Student: This site on Cas2, a CRISPR-associated endoribonuclease from Desulfobacterales, mixes greasy side chains, charges and strand backbone. How can a minibinder cover the nonpolar parts while satisfying the polar ones?

Target: MPRKNTYIISYDISKDRQRARAANTIKDYGIRVQKSVFECRVRPNAFLELMAKLEKIIDPKTDSVLGYLVCEACFKRKQAIGQNTVLEEEDFFVI

Starting binder: MSELERQRRRVRRMVEALAEYLIRLAREGGVDLERQRLYIVSLPEGVTAEEVAELLRAPFRRA

Co-folded model of the target and the binder:
Amino acid sequence: MPRKNTYIISYDISKDRQRARAANTIKDYGIRVQKSVFECRVRPNAFLELMAKLEKIIDPKTDSVLGYLVCEACFKRKQAIGQNTVLEEEDFFVI
Amino acid sequence: MSELERQRRRVRRMVEALAEYLIRLAREGGVDLERQRLYIVSLPEGVTAEEVAELLRAPFRRA
């Protein structure tokens, strides 16, 4: 069934035109929740598609774009009482 | 101040804004932040993915 995840996208883009293009692109996938922060509820392949579009818009020497997956099922093996156990496994991906 | 330091300061502010929103999601939305994955599209030279990940996790440890 639907494998939509919640992704939070944050960016720091120097040039006004590229920043506006990025925001307009992200609006096809989600909603702005803060000035440079969006919440997108999309399937994983749509998220990767969005990240690829942003990569083409930004200047990699000056700009930063992060996506953060909010997914409760990501670490099946590290369950603990009360679900407050801190997971120490590093989970980051460079695209 | 060097250009590298300026870029690092900008990235830090971006990460702090993201962390603040994630904390709100955890408190208000019932979202479990223990099981998170960070995807990095781009970081300027001199800023590492590990540094960003630590900046994101630090506010949750101070609670």

Tutor: This one lays its first helix across the target's sheet and pairs a strand with the target's backbone. All structures and effects here are computed predictions, untested by experiment.

Student: What about lysine in place of Arg10 and phenylalanine in place of Tyr39? Arg10 forms a salt bridge with target Asp12, and Tyr39 lies against target Phe47 and Leu69.

Tutor: The predicted effect is negative. Lys10 loses the salt bridge and Phe39 loses Leu69; either could be responsible.

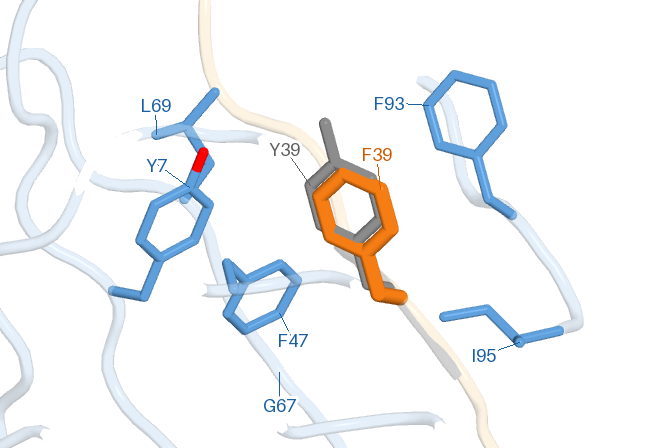
Phenylalanine in place of Tyr39 near target Phe47 and Leu69, with the old side chain gray, the new orange and target residues blue. Here and below, any dashes link polar atoms that lie close in one sampled model; the discussion ignores those that don't recur across predictions.

Student: And lysine in place of Arg35, with proline in place of Val41? Arg35 touches target Glu72, Cys74 and Phe75; Val41 touches target Met51 and pairs with Val65.

Tutor: The modelled interface deteriorates, and the binder's placement becomes uncertain. Proline lacks a backbone NH, so it may disrupt strand pairing.

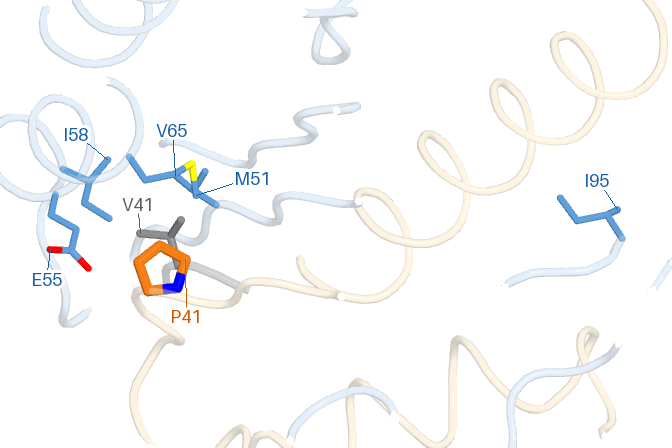
Proline in place of Val41, near target Met51, Glu55 and Val65.

Student: Suppose we put alanine in place of Arg35 and valine in place of Pro44, which grazes the target loop around Lys61?

Tutor: That is predicted to diminish binding. The binder sits differently, Ala35 retains only target Phe75, and Val44 finds no lasting partner. Neither swap can be singled out.

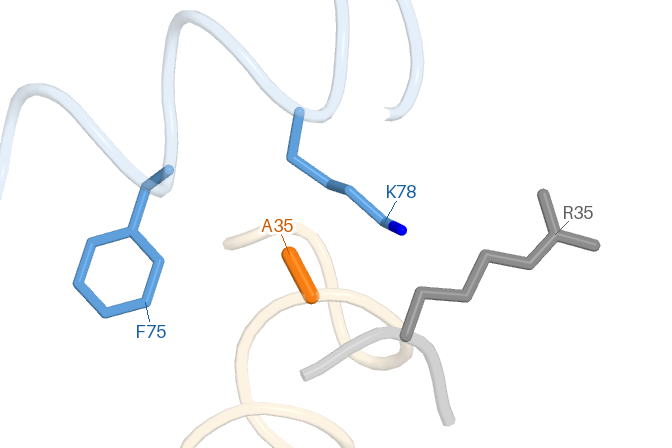
Alanine in place of Arg35 near target Phe75 and Lys78, with the old binder laid onto the new pose.

Student: How about glycine in place of both Met14 and Asp32? Met14 nestles among target Ser10, Tyr11, Asp12, Ser64 and Leu66, while Asp32 brushes target Glu72.

Tutor: This variant is predicted to destabilize the complex. Gly14 offers just a backbone hydrogen bond to target Ser10, and Gly32 makes little contact. Lost methionine packing and a looser helix are plausible causes.

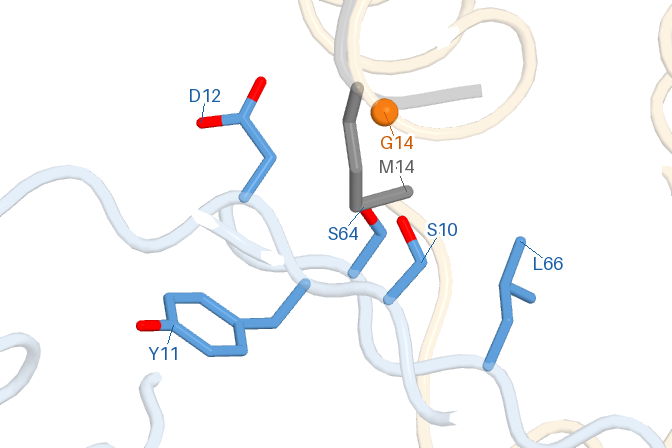
Glycine in place of Met14, near target Ser10, Asp12 and Leu66.

Student: Take phenylalanine in place of Leu43 and glycine in place of Ala53. Leu43 skims target Ser64 and Leu66; Ala53 rests on target Phe92.

Tutor: The predicted effect is strongly negative, with no reliable placement. The ring might crowd its surroundings, or glycine might weaken the binder's second helix.

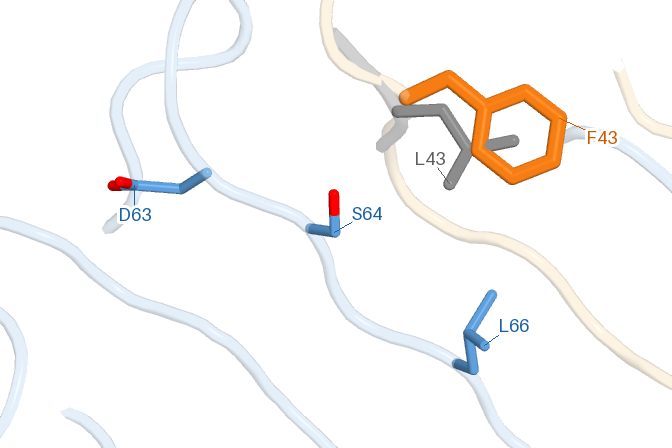
Phenylalanine in place of Leu43, near target Asp63, Ser64 and Leu66.

Student: What of arginine in place of Met14 alone, beside target Asp12 and Leu66?

Tutor: It is predicted to diminish binding sharply, leaving the pose in doubt. Despite the nearby acid, this spot probably needs nonpolar packing and accommodates a bulky charged group poorly.

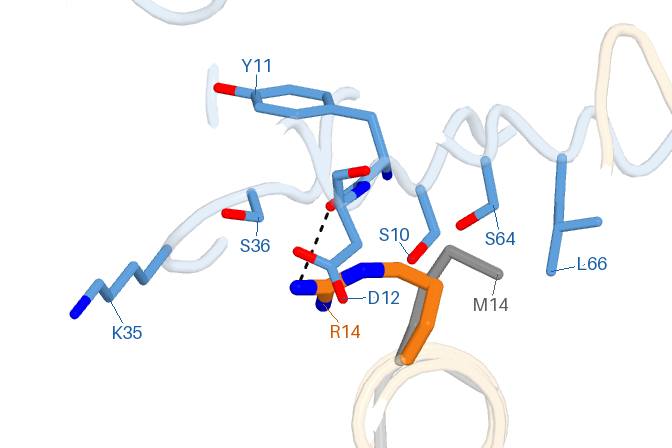
Arginine in place of Met14, near target Asp12, Ser64 and Leu66.

Student: Consider glutamate in place of Ala17, which grazes target Gln34, and valine in place of Ala53, on target Phe92.

Tutor: The modelled interface improves, making this the parent sequence. Glu17 remains peripheral, and Val53 stays on Phe92. Valine may cover that ring better, though the swaps share the credit.

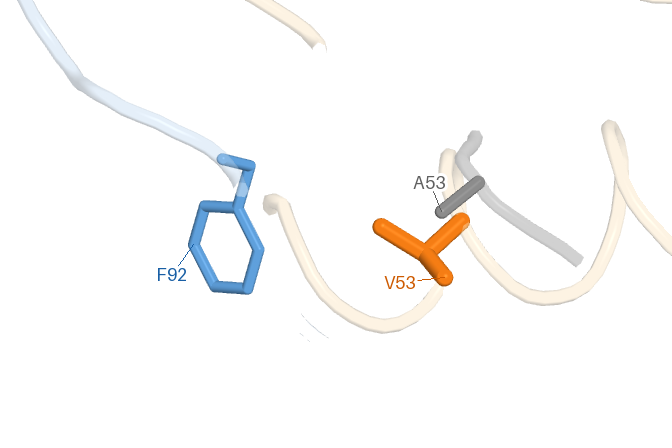
Valine in place of Ala53, beside target Phe92.

Student: And alanine in place of Val31, with lysine in place of Ser42? Val31 touches target Val70 and Phe75; Ser42 hydrogen-bonds to the backbone of target Asp63 and Val65.

Tutor: The predicted effect is negative. Lys42 gains a salt bridge to target Glu55 but loses the Asp63 bond, and Ala31 scarcely reaches Val70. The new charge pair apparently cannot repay those losses.

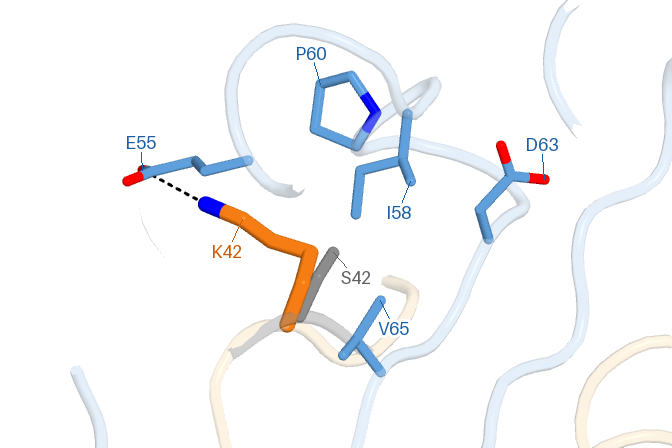
Lysine in place of Ser42, near target Glu55, Ile58 and Asp63.

Student: Try serine in place of Arg10, the partner of target Asp12, and glutamate in place of Ile40, which covers target Leu66.

Tutor: These are predicted to destabilize the complex severely, and no dependable pose emerges. Serine cannot form the salt bridge, and glutamate would bring charge into a greasy patch; both may hurt.

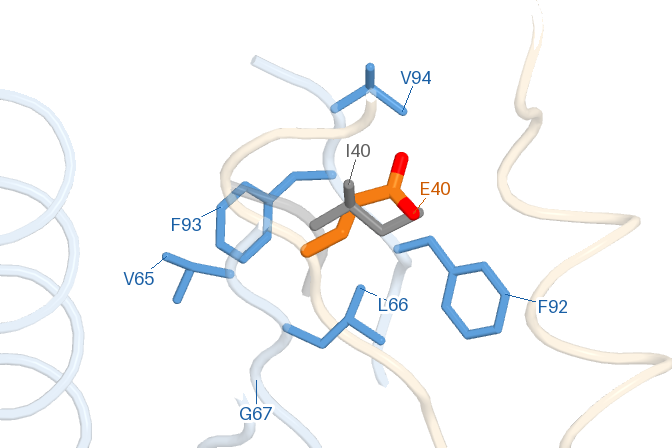
Glutamate in place of Ile40, near target Leu66, Phe92 and Val94.

Student: What about proline in place of Ala49, which touches target Phe92?

Tutor: It is predicted to boost binding, and joins the parent sequence. Pro49 keeps that contact, while binder Arg57 gains a salt bridge to target Asp91. Proline often suits the start of a helix, so it may steady the second helix against the ring.

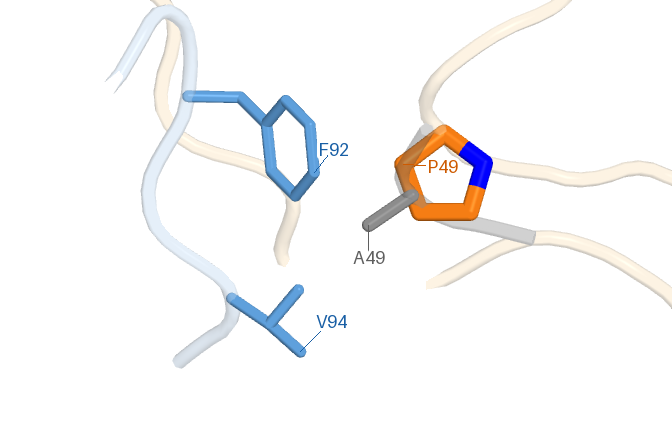
Proline in place of Ala49, near target Phe92 and Val94.

Student: Suppose we use aspartate in place of Leu22 and arginine in place of Ile40? Leu22 meets target Tyr68; Ile40 now contacts target Leu66, Phe92 and Val94.

Tutor: The modelled interface deteriorates greatly, with no trustworthy placement. Both swaps put charges against largely nonpolar surfaces, where shedding water is probably too costly.

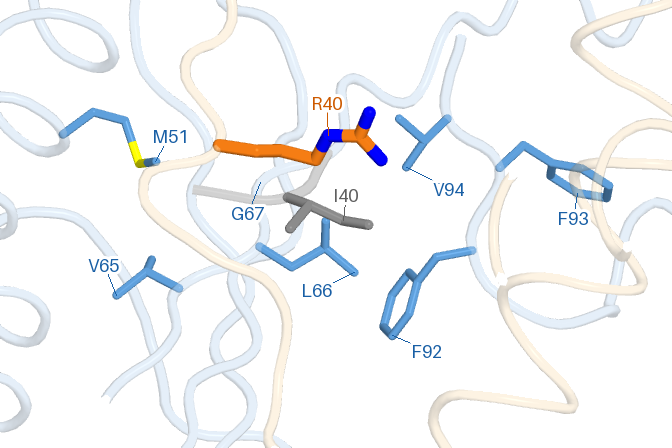
Arginine in place of Ile40, near target Leu66, Phe92 and Val94.

Student: How about histidine in place of Gln7 and glutamate in place of Arg37? Gln7 now only brushes target Lys61 and Thr62; Arg37 pairs with target Leu69 and touches Phe93.

Tutor: The predicted effect is positive, and both enter the parent sequence. His7 hydrogen-bonds to target Ser64 and the backbone of Lys61 and Thr62, while Glu37 preserves arginine's contacts. The added bonds may help, but neither swap is isolated.

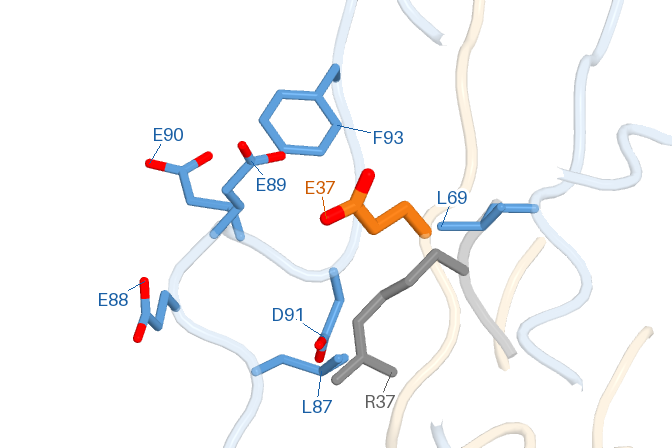
Glutamate in place of Arg37, near target Leu69 and Phe93.

Student: Take glutamine in place of Arg35, now without a stable partner, and phenylalanine in place of Leu38, which touches target Leu66 and Phe92 and pairs with Asp91 and Phe93.

Tutor: This is predicted to diminish binding greatly. The binder shifts, Gln35 stays unengaged, and Phe38 meets target Tyr68 while losing the backbone pairing. The ring may be too bulky for leucine's slot.

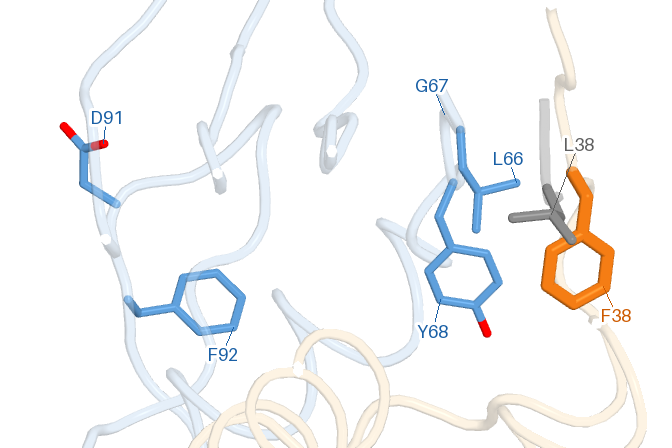
Phenylalanine in place of Leu38, near target Leu66, Tyr68 and Phe92.

Student: And isoleucine in place of Leu22, on target Tyr68, with tyrosine in place of Leu25, on target Ile8?

Tutor: The predicted effect is neutral, so the parent sequence stays. Ile22 keeps Tyr68, and Tyr25 reaches target Glu39 and Val70. The pose shifts and binder His7 loses its bonds to the target's backbone, so gains and losses may cancel.

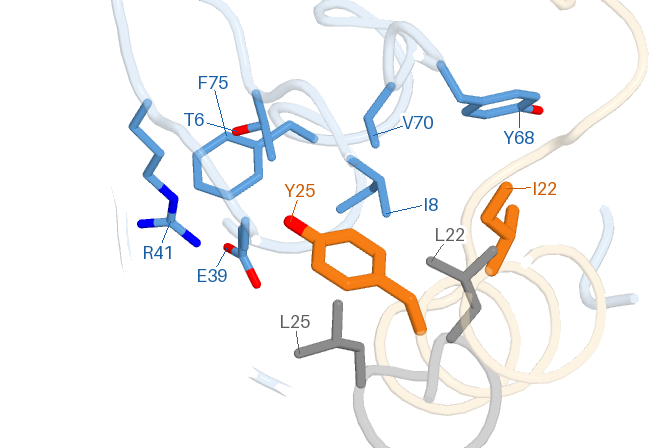
Tyrosine in place of Leu25 and isoleucine in place of Leu22, near target Ile8, Glu39, Tyr68 and Val70.

Student: What of tryptophan in place of Ile40, which covers target Leu66 and pairs with Phe93 and Ile95?

Tutor: It is predicted to destabilize the complex markedly. Trp40 touches target Phe92 and Phe93, but the binder shifts, and both this position and binder Leu38 lose their backbone pairing. Being nonpolar seems insufficient here; size probably matters too.

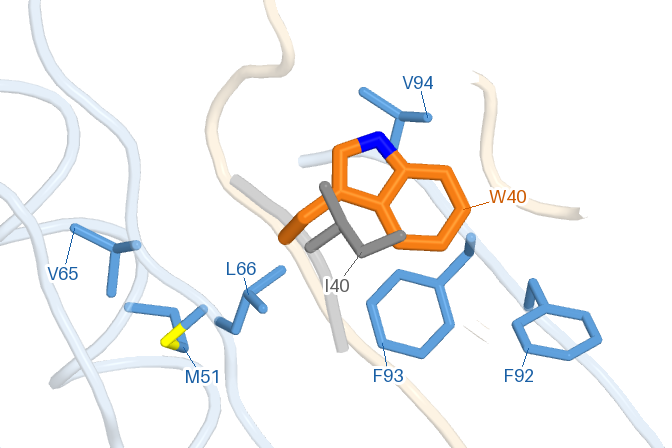
Tryptophan in place of Ile40, near target Leu66, Phe92 and Phe93.

Student: Consider serine in place of Glu17, which skims target Gln34, and isoleucine in place of Leu22, on target Tyr68.

Tutor: The modelled interface is about as good as before, and neither swap is kept. Both residues retain their predecessors' contacts, suggesting tolerance for these modest changes.

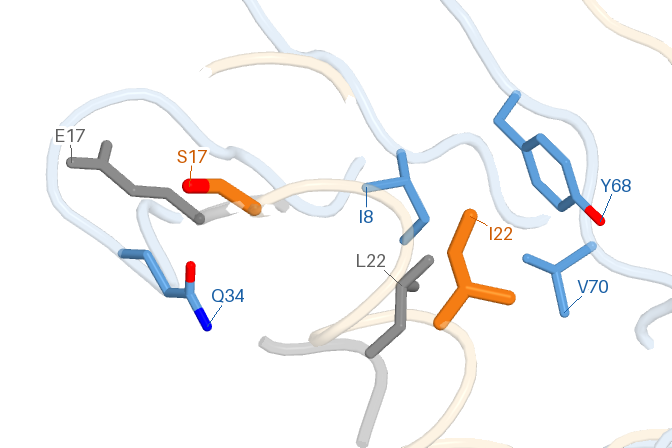
Isoleucine in place of Leu22 and serine in place of Glu17, near target Tyr68 and Gln34.

Student: How about lysine in place of both Met14 and Leu18? Met14 contacts target Asp12 and Leu66, among others; Leu18 covers target Ile8 and Ser10.

Tutor: The predicted effect is strongly negative, and the pose becomes unreliable. As with arginine at position 14, charge on this helix face is likely hard to bury.

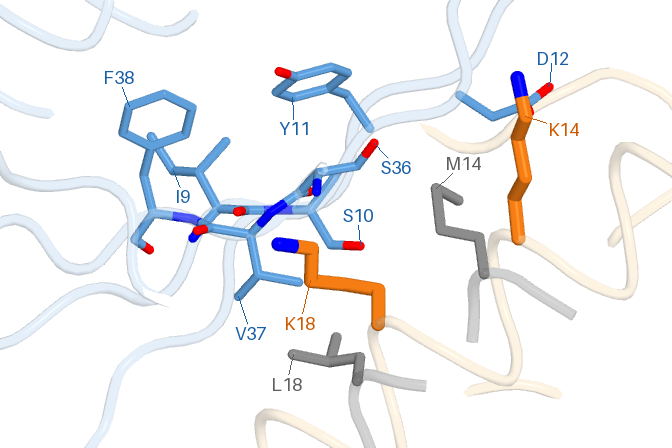
Lysine in place of Met14 and Leu18 near target Ser10 and Asp12, with the variant laid onto the earlier pose.

Student: And alanine in place of Glu20, with leucine in place of Pro59? Neither old residue consistently touches the target.

Tutor: They are predicted to stabilize the complex, giving a new parent sequence. The pose shifts, binder Leu22 reaches target Ile8, and His7 loses its bonds to the target's backbone. Neither new residue makes lasting contact, so the cause is unclear; both may favor the binder's helices.

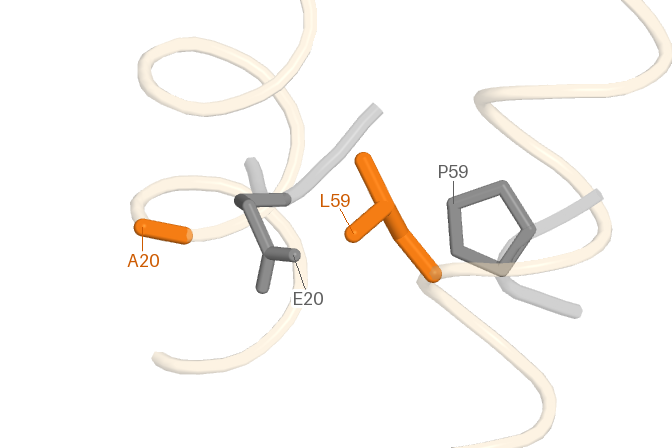
Alanine in place of Glu20 and leucine in place of Pro59, with no target residue close enough to draw.

Student: Try aspartate in place of Tyr39 and isoleucine in place of Val41. Tyr39 now touches target Phe47, Met51 and Phe92; Val41 touches target Met51, Glu55 and Val65.

Tutor: The modelled interface deteriorates. Both keep their backbone pairing, but Asp39 loses the ring's packing and Ile41 loses Glu55. The missing ring is the likelier cause.

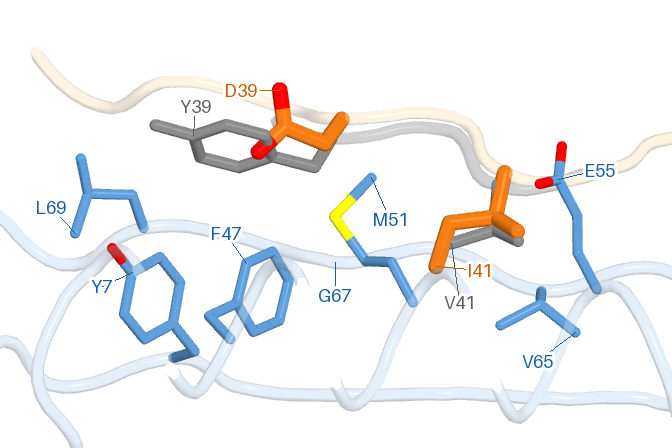
Aspartate in place of Tyr39 and isoleucine in place of Val41, near target Phe47, Met51 and Val65.

Student: Which design comes out best?

Tutor: The one carrying His7, Glu17, Ala20, Glu37, Pro49, Val53 and Leu59. Its predicted interface is confident and far better than the starting one.

Final binder: MSELERHRRRVRRMVEELAAYLIRLAREGGVDLERQELYIVSLPEGVTPEEVVELLRALFRRA

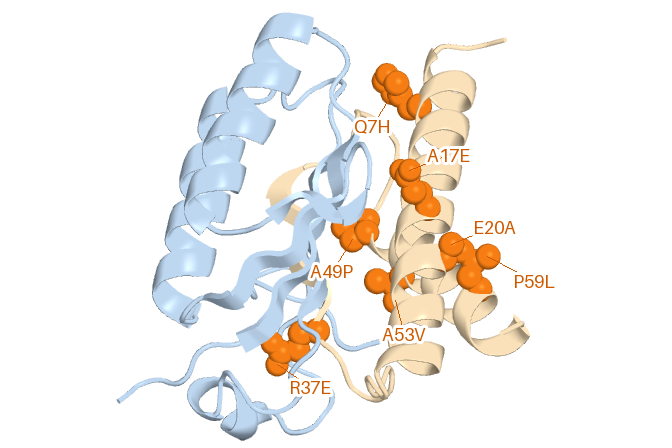
The final complex, with the target pale blue, the binder pale orange and changed side chains as orange spheres.

Student: So what does this target want?

Tutor: The predictions favor a binder strand paired with target Val65, Gly67 and Leu69 on one side and Phe93 on the other. It carries moderately sized aliphatic residues at 38, 40 and 41, and tyrosine at 39 against target Phe47 and Met51.

On the first helix, they favor Arg10 opposite target Asp12, methionine at 14 against target Leu66, and nonpolar residues at 18 and 22 over target Ile8 and Tyr68. On the second, Pro49 and Val53 suit the target's hydrophobic tail, ending up against Phe93 and Ile95.

They disfavor charge or glycine at binder position 14, charge at 40, bulky rings at 38 or 40, and proline within the strand. Of these, only arginine at 14 and tryptophan at 40 appear as lone swaps, so the other warnings are less certain.